# Designing a minibinder against a Limoniibacter endophyticus surface antigen domain

The site on this surface antigen domain-containing protein from Limoniibacter endophyticus poses a problem of mixed chemistry. Its strands and loops expose nonpolar side chains alongside both positive and negative charges. A helical binder has to cover the greasy surface without stranding a charge away from water or setting like against like.

Target sequence: MSVMGSAKQPPVDTDVRTGAVVSSSPAVDSAASSDMFTIRNAVTSTDLEQAAVQPLAWANAETGSRGIIEKIQQYEEQNRLCRKFEVLRESYKGVAMFDGDACVANNGEWMVRRFEQR

Starting binder, 90 residues: FDQIIRKIRSLIKSGNKKKARRIVIKYIRILLAMIEETEEILRAIARAPGPTPRERRRARQAAKMWREGLKQYFKRLRILLRYFRELEND

Predicted structure:
């Protein structure tokens, strides 16, 4: 799927979104997908003890979006490690709050299961 | 900041929720910009605190001041988010 010769083409993740794991318009545009990956990476790399004291700021230079992540809580579901969180997202489309949920898949990577605008 | 919150409350009480929402969003955007800038400054201090004990002490003092400011920005942002959620449902 990659577009050869384009310096700023996002990774080929649009094909993997046919499963509709996001309840609202999961393939709306590449900016929303890029922001979701930025947020996932921030949530999964943060220290939970620090995140409990202070919100986690995030910014995506590729899209110009930014915001904060709050209430990061880790839990287990059927022996899978999961994190749920709340996101404030500022983008070109405005300011909105999102609820997110991600779990570790069998390959060891974190997979977002829900990313729903409130 | 207190003046801005009083204005938001007054607009909600008088039924002008559209204007209240616009002011809340305006200040959310301002606080997010200030948070991002402050974190960039803190990262720069952490990257280059200086080679001498005196310069390192100055860097720690500067970082402390910027972290206190960041804490205040987060506090204000959480207050605005309470109003944002209230106004979003109307």
């Amino acid at each position: 799927m990659s577009v050869m010769g384009s310096a700023k083409q996002p990774p080929v993740d649009t094909d993997v979104r046919t499963g509709a794991v996001v309840s609202s318009s999961p393939a709306v545009d590449s900016a929303a997908s890029s922001d979701m990956f930025t947020i996932r990476n921030a949530v999964t790399s943060t220290d939970l003890e620090q995140a409990a004291v202070q919100p986690l700021a995030w910014a995506n230079a590729e899209t110009g979006s930014r915001g904060i992540i709050e209430k990061i809580q880790q839990y287990e579901e059927q022996n899978r490690l999961c994190r749920k969180f709340e996101v404030l997202r500022e983008s070109y489309k405005g300011v909105a709050m999102f609820d997110g949920d991600a779990c570790v898949a069998n390959n060891g990577e974190w997979m977002v299961r829900r990313f729903e605008q409130r | 900041f207190d003046q801005i919150i009083r204005k938001i409350r007054s607009l909600i009480k008088s039924g002008n929720k559209k204007k209240a929402r616009r002011i809340v969003i305006k200040y959310i955007r301002i606080l997010l910009a200030m948070i991002e800038e402050t974190e960039e400054i803190l990262r720069a201090i952490a990257r280059a605190p200086g080679p001498t004990p005196r310069e390192r002490r100055r860097a720690r003092q500067a970082a402390k001041m910027w972290r206190e400011g960041l804490k205040q920005y987060f506090k204000r942002l959480r207050i605005l988010l309470r109003y944002f959620r209230e106004l979003e449902n109307d």

All structures and binding outcomes here are computed predictions, and none has been measured experimentally. The binder meets the target with its second and third helices. Each round makes one or more substitutions in the incumbent, the best design up to that point, and is judged against it.

## Round 1: E36M, K71F and R78I

Together, E36M, K71F and R78I are predicted to boost binding, and all three carry forward. On helix 2, E36 touches the target's A59 and forms a salt bridge with its R66. Methionine gives up both to lie against target R66 and G67, while binder L32 loses contact with R66. On helix 3, F71 grazes target Q54, where lysine had no steady partner, and I78 keeps the arginine's contact with target P55. Replacing charges with nonpolar groups may make this face easier to bury, but no one substitution can take the credit.

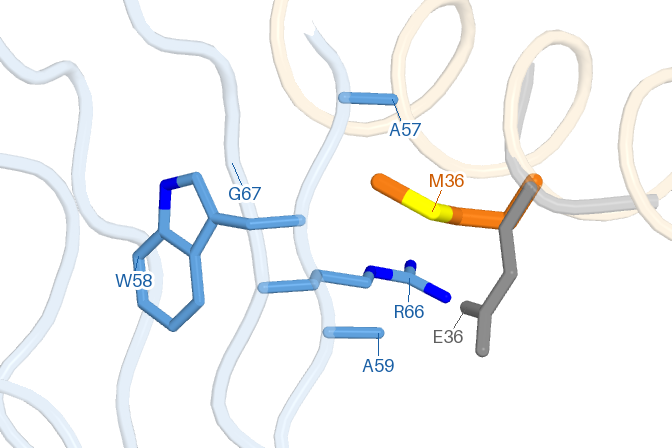
E36M beside target A57, W58, A59, R66 and G67, with the old side chain in gray, the new one in orange and target residues in blue. Here and below, any dashes link polar atoms that lie close in one sampled model; some don't hold up in repeat predictions, and the text doesn't count them.

## Round 2: F74Y

F74Y underperforms in silico and is dropped. On helix 3, the phenylalanine rests against the target's Q54, P55 and I68, whereas tyrosine keeps only the first two. The added hydroxyl probably fits poorly beside nonpolar I68.

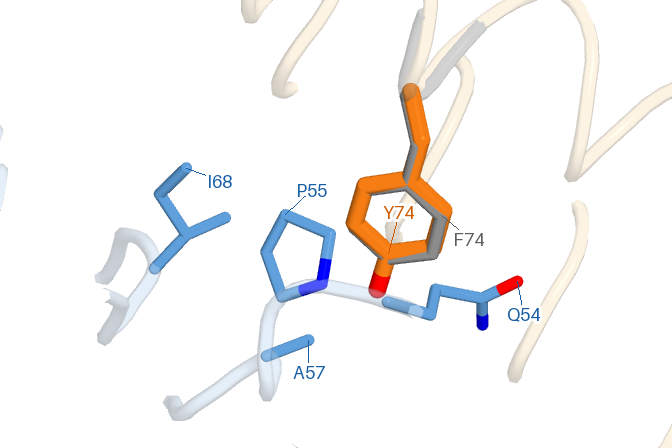
F74Y near target Q54, P55, A57 and I68, with the old binder laid onto the new pose.

## Round 3: L32Y, F71R and L81V

The variant with L32Y, F71R and L81V is predicted to bind far more weakly, and the incumbent stands. No reliable bound arrangement emerges, leaving only the old contacts as evidence. Binder L32 sits against target G67, L88 and E90, L81 against I68 and L88, and F71 only brushes Q54. Enlarging one leucine and shortening the other could spoil the fit around target L88.

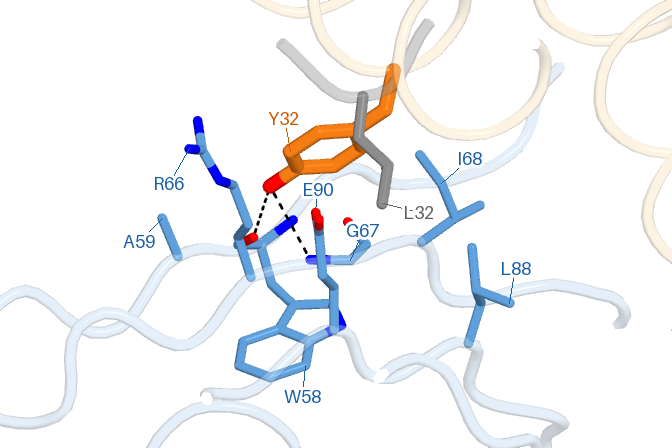
L32Y with target W58, A59, R66, G67, I68, L88 and E90.

## Round 4: R29Y, M36R and F84L

R29Y, M36R and F84L are predicted to diminish binding sharply, with no dependable pose, and are discarded. Tyrosine cannot reproduce R29's salt bridge to target E90, and arginine at 36 would bring a positive charge up to target R66. Leucine offers less surface than F84, which spans target V95, A96 and M97. Any of these could contribute.

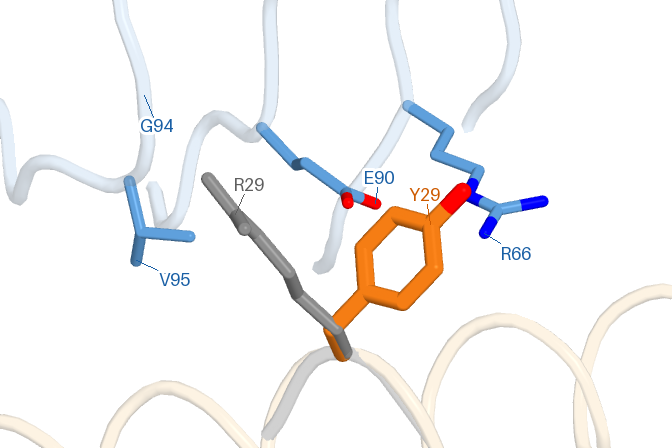
R29Y near target R66, E90, G94 and V95, with the variant laid onto the earlier design's pose.

## Round 5: A33D

A33D outperforms in silico and joins the incumbent. On helix 2, the alanine scarcely reaches the target's R66, but aspartate forms a salt bridge with it. Binder L32 also regains contact with R66 while losing E90. The likely benefit is that this arginine has an acidic partner again, now one helical turn from the glutamate replaced in round 1.

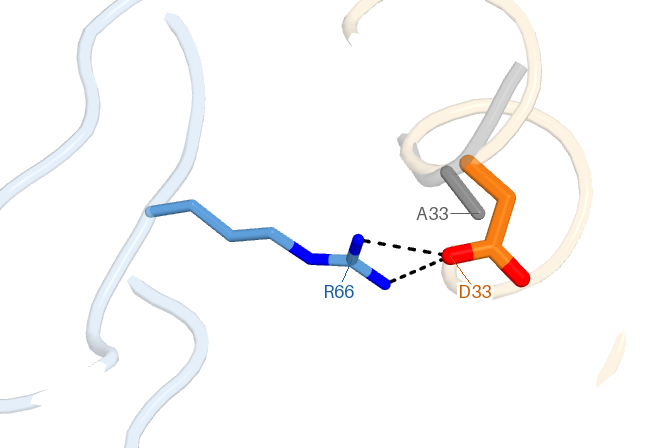
A33D beside target R66.

## Round 6: L32D, L77F and F84W

Combining L32D, L77F and F84W is predicted to weaken binding greatly, so none is kept. The complex has no credible pose. Aspartate would put a charge where L32 covers target R66, G67 and L88. The larger rings may crowd the places that L77 fills against target I68 and L88, and F84 against V95 through M97. These possible costs cannot be separated.

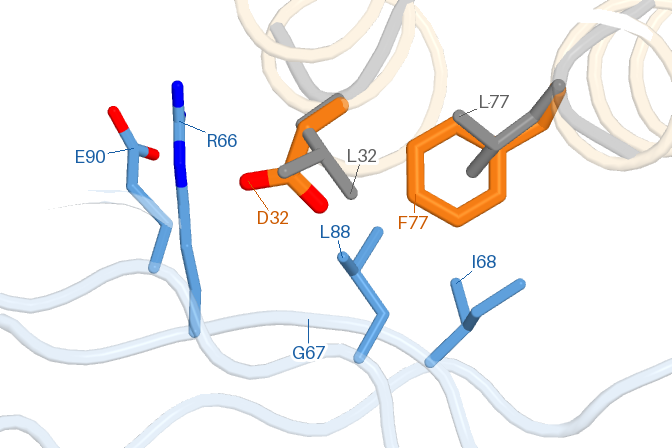
L32D and L77F with target R66, G67, I68, L88 and E90, the variant laid onto the earlier design's pose.

## Round 7: R82K

R82K leaves predicted binding essentially unchanged, and the incumbent keeps its arginine. Neither side chain makes steady contact with the target from this helix 3 position, and both are positive, so the interface has little to notice.

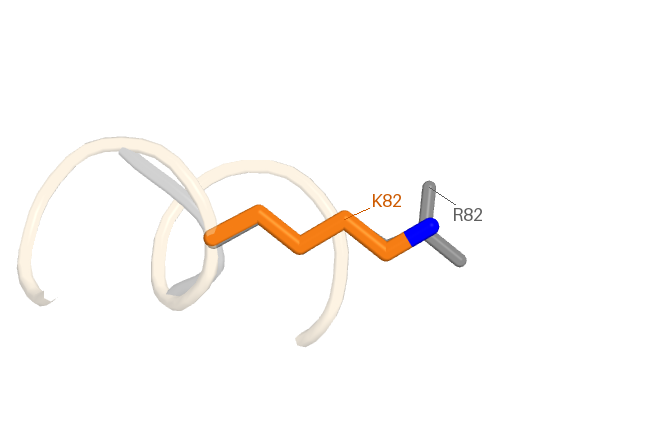
R82K, with the old binder laid onto the new pose and no target residue close enough to draw.

## Round 8: I28A

With I28A alone, the binder is predicted to bind much more weakly, and isoleucine stays. From helix 2, I28 leans on the target's V95, while alanine holds no lasting target contact. Binder L32 also loses touch with target R66. The isoleucine's bulk seems both to cover V95 and to help seat the helix.

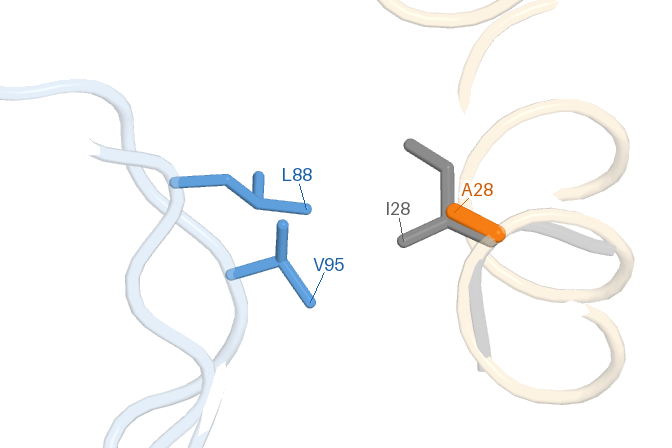
I28A beside target L88 and V95.

## Round 9: E88Q

E88Q performs about the same in silico and is not adopted. The binder's E88, on helix 3, skims target V95, and glutamine skims R118 instead. Binder R85 no longer lies close to the like charge of target R118, yet that brings no evident gain. Position 88 appears peripheral.

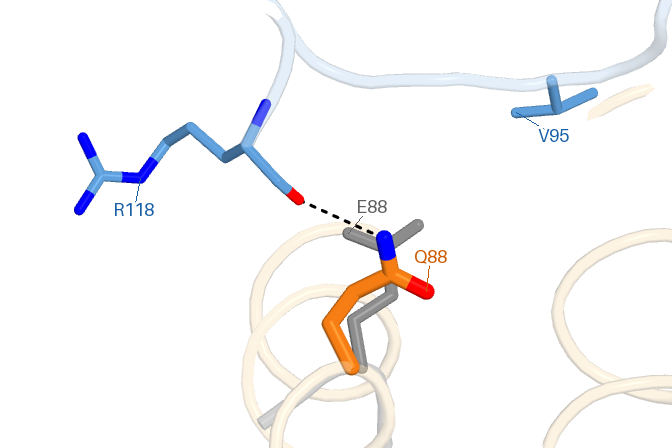
E88Q near target V95 and R118.

## Round 10: R85N

R85N is predicted to bind more tightly and becomes the incumbent. In the preceding design, this helix 3 arginine forms salt bridges with the target's E70 and E86 but also approaches its positive K71 and R118. Asparagine only lightly touches target M97 and R118. Relief from repulsion may outweigh the lost bridges, although round 9 suggests that distance from R118 is not the whole explanation.

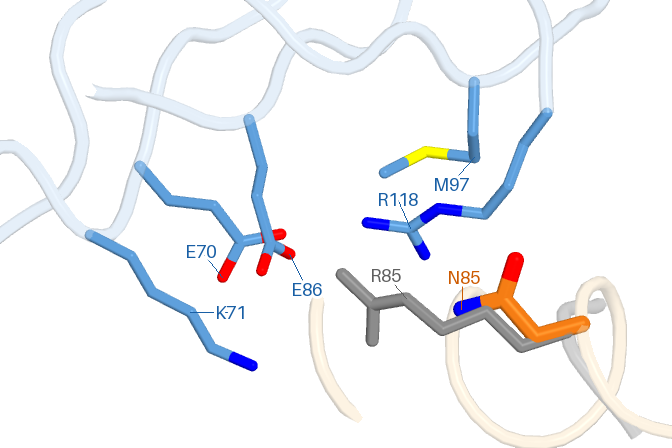
R85N with target E70, K71, E86, M97 and R118.

## Round 11: D33M, F71L and L77M

D33M, F71L and L77M underperform badly in silico, yield no trustworthy pose and are set aside. Methionine at 33 cannot form the salt bridge to target R66 gained in round 5. At 77, a flexible chain replaces the branched leucine lying against target I68 and L88. Binder F71 only grazes target V53 and Q54, making it a less obvious suspect, though nothing isolates the cause.

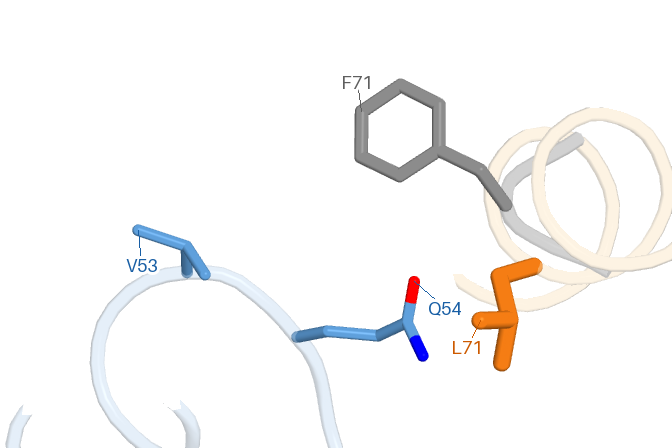
F71L near target V53 and Q54, with the variant laid onto the earlier design's pose.

## Round 12: F71K, F74K and I78R

F71K, F74K and I78R are predicted to diminish binding, and the incumbent holds. Binder K71 settles against target Q54. K74 keeps Q54 and P55 and hydrogen bonds to the P55 backbone, but loses I68. R78 keeps P55 and adds a salt bridge to target E70. On helix 2, M36 loses target G67 and E39 loses A57. The new polar bonds apparently fail to repay the lost nonpolar contact, and the loss of I68 echoes F74Y.

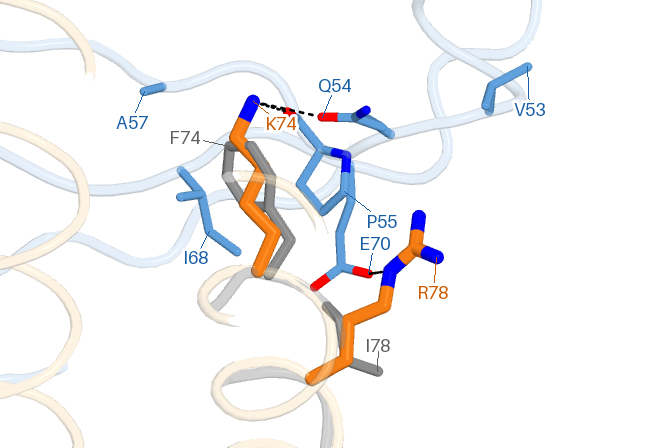
F74K and I78R with target V53, Q54, P55, A57, I68 and E70.

## Round 13: L32K, F84W and N85Q

Predicted binding falls steeply with L32K, F84W and N85Q, which are rejected. There is no convincing pose to inspect. Lysine at 32 would put a positive charge against target R66, tryptophan may be too large for the V95 to M97 stretch, and glutamine lengthens a side chain near target M97 and R118. Binder L32 and F84 again look sensitive, but neither is changed alone.

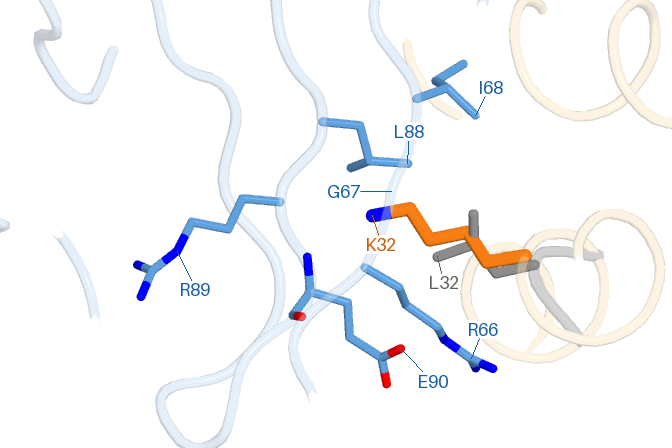
L32K with target R66, G67, I68, L88, R89 and E90, the variant laid onto the earlier design's pose.

## Round 14: L81F

L81F is predicted to bind far more weakly, so leucine remains. The phenylalanine keeps the leucine's contacts with target L88 and M97 and also reaches E70. Elsewhere, binder F74 gains target A57 and N85 presses closer on M97, while M36 loses G67. Added contact need not mean a better fit: the ring may crowd the acidic E70 and shift the helices.

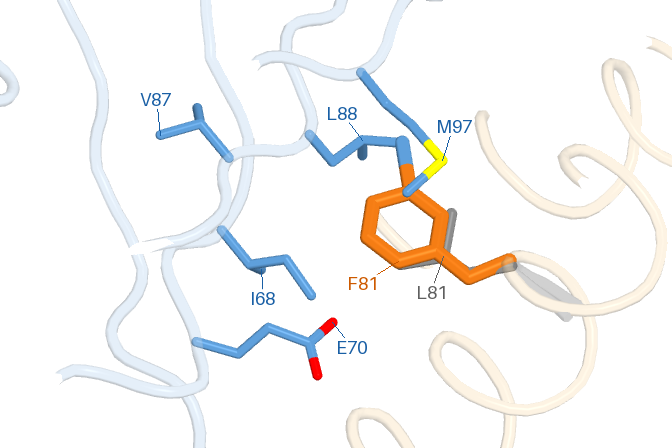
L81F with target I68, E70, V87, L88 and M97.

## Round 15: N85V

N85V underperforms by a wide margin in silico and is not retained. The variant has no reliable pose, although the asparagine makes only glancing contact with target M97 and R118. Those contacts do not explain so large a drop. A branched, nonpolar side chain may simply suit these charged surroundings poorly.

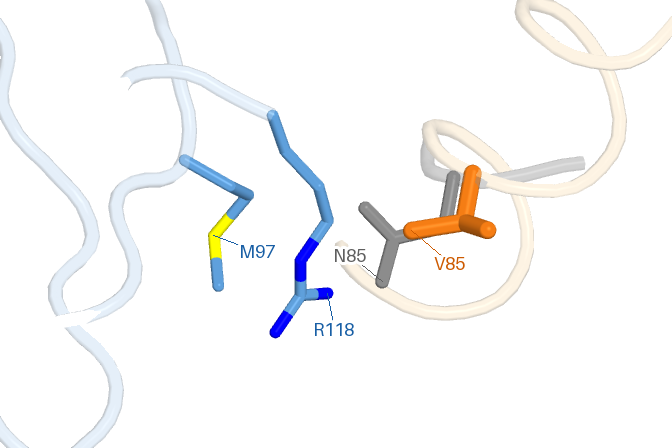
N85V near target M97 and R118, with the variant laid onto the earlier design's pose.

## Round 16: R29N, M36F and F71Q

The set of R29N, M36F and F71Q is predicted to diminish binding and goes no further. Binder N29 retains a backbone hydrogen bond with target R66 and contact with E90, but loses the E90 salt bridge. F36 keeps target A57 and R66 and trades G67 for W58 and A59, while binder E39 loses A57. Q71 brushes only target Q54. The missing bridge and the bulkier residue at 36 are both plausible causes.

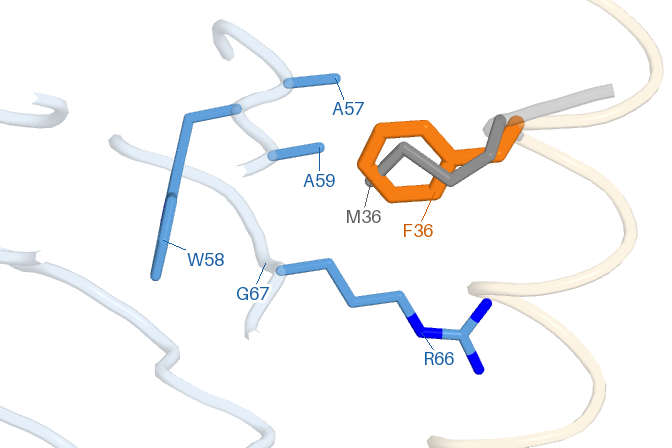
M36F with target A57, W58, A59, R66 and G67.

## Round 17: R29Y, D33F and L77M

R29Y, D33F and L77M are predicted to bind much more weakly, and the incumbent is unchanged. No well-defined complex emerges. The two aromatic residues remove the charges that pair with target E90 and R66, and methionine again replaces the leucine beside target I68 and L88. Losing both salt bridges is a reasonable, though unproven, explanation.

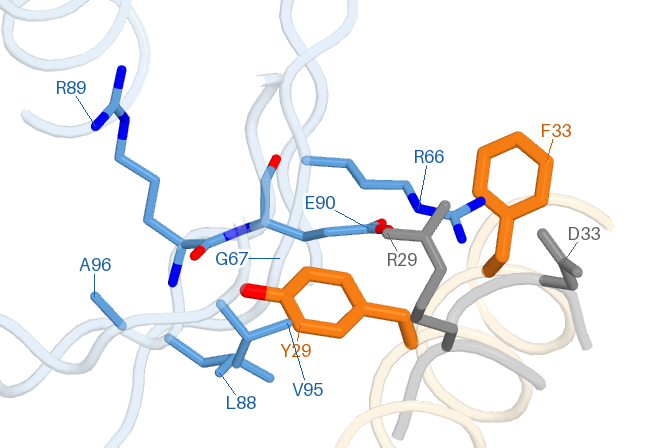
R29Y and D33F with target R66, G67, L88, R89, E90, V95 and A96, the variant laid onto the earlier design's pose.

## What this target wants

The best design overall comes from round 10 and carries A33D, E36M, K71F, R78I and R85N. It far outperforms the starting binder in silico, and its interface is predicted with confidence.

Final sequence: FDQIIRKIRSLIKSGNKKKARRIVIKYIRILLDMIMETEEILRAIARAPGPTPRERRRARQAAKMWREGLFQYFKRLIILLRYFNELEND

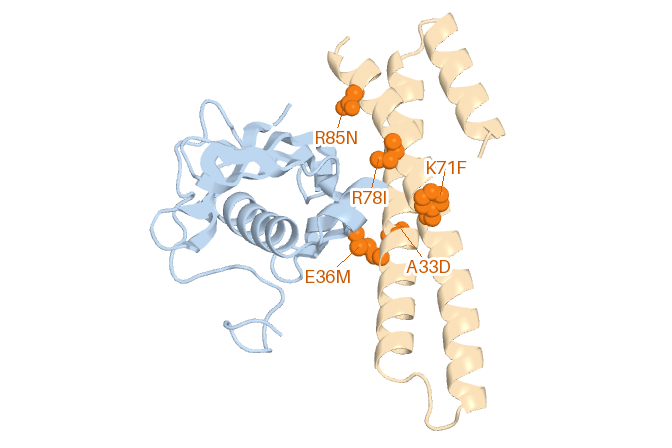
The whole final complex, with the target in pale blue, the binder in pale orange and side chains that differ from the start as orange spheres.

The predictions favor a closely fitted nonpolar face. On helix 2, binder I28 covers target V95, L32 lies across R66, G67 and L88, and M36 meets A57, R66 and G67, with E39 also resting on A57. On helix 3, binder F74 covers target Q54, P55 and I68, L77 meets I68 and L88, I78 meets P55, L81 meets L88 and M97, and F84 spans V95 through M97. Single substitutions support a bulky aliphatic residue at 28, phenylalanine at 74 and leucine at 81. The case for the other nonpolar positions rests on contacts and combined substitutions.

Around that face, the predictions favor complementary charges: binder D33 for target R66 and, less directly tested, R29 for target E90. Position 85 does best with the small, neutral, polar asparagine, while 82 and 88 tolerate the conservative changes tried. They disfavor shrinking I28, enlarging L81, making F74 more polar or putting valine at 85, and they caution against trading nonpolar coverage for extra polar bonds.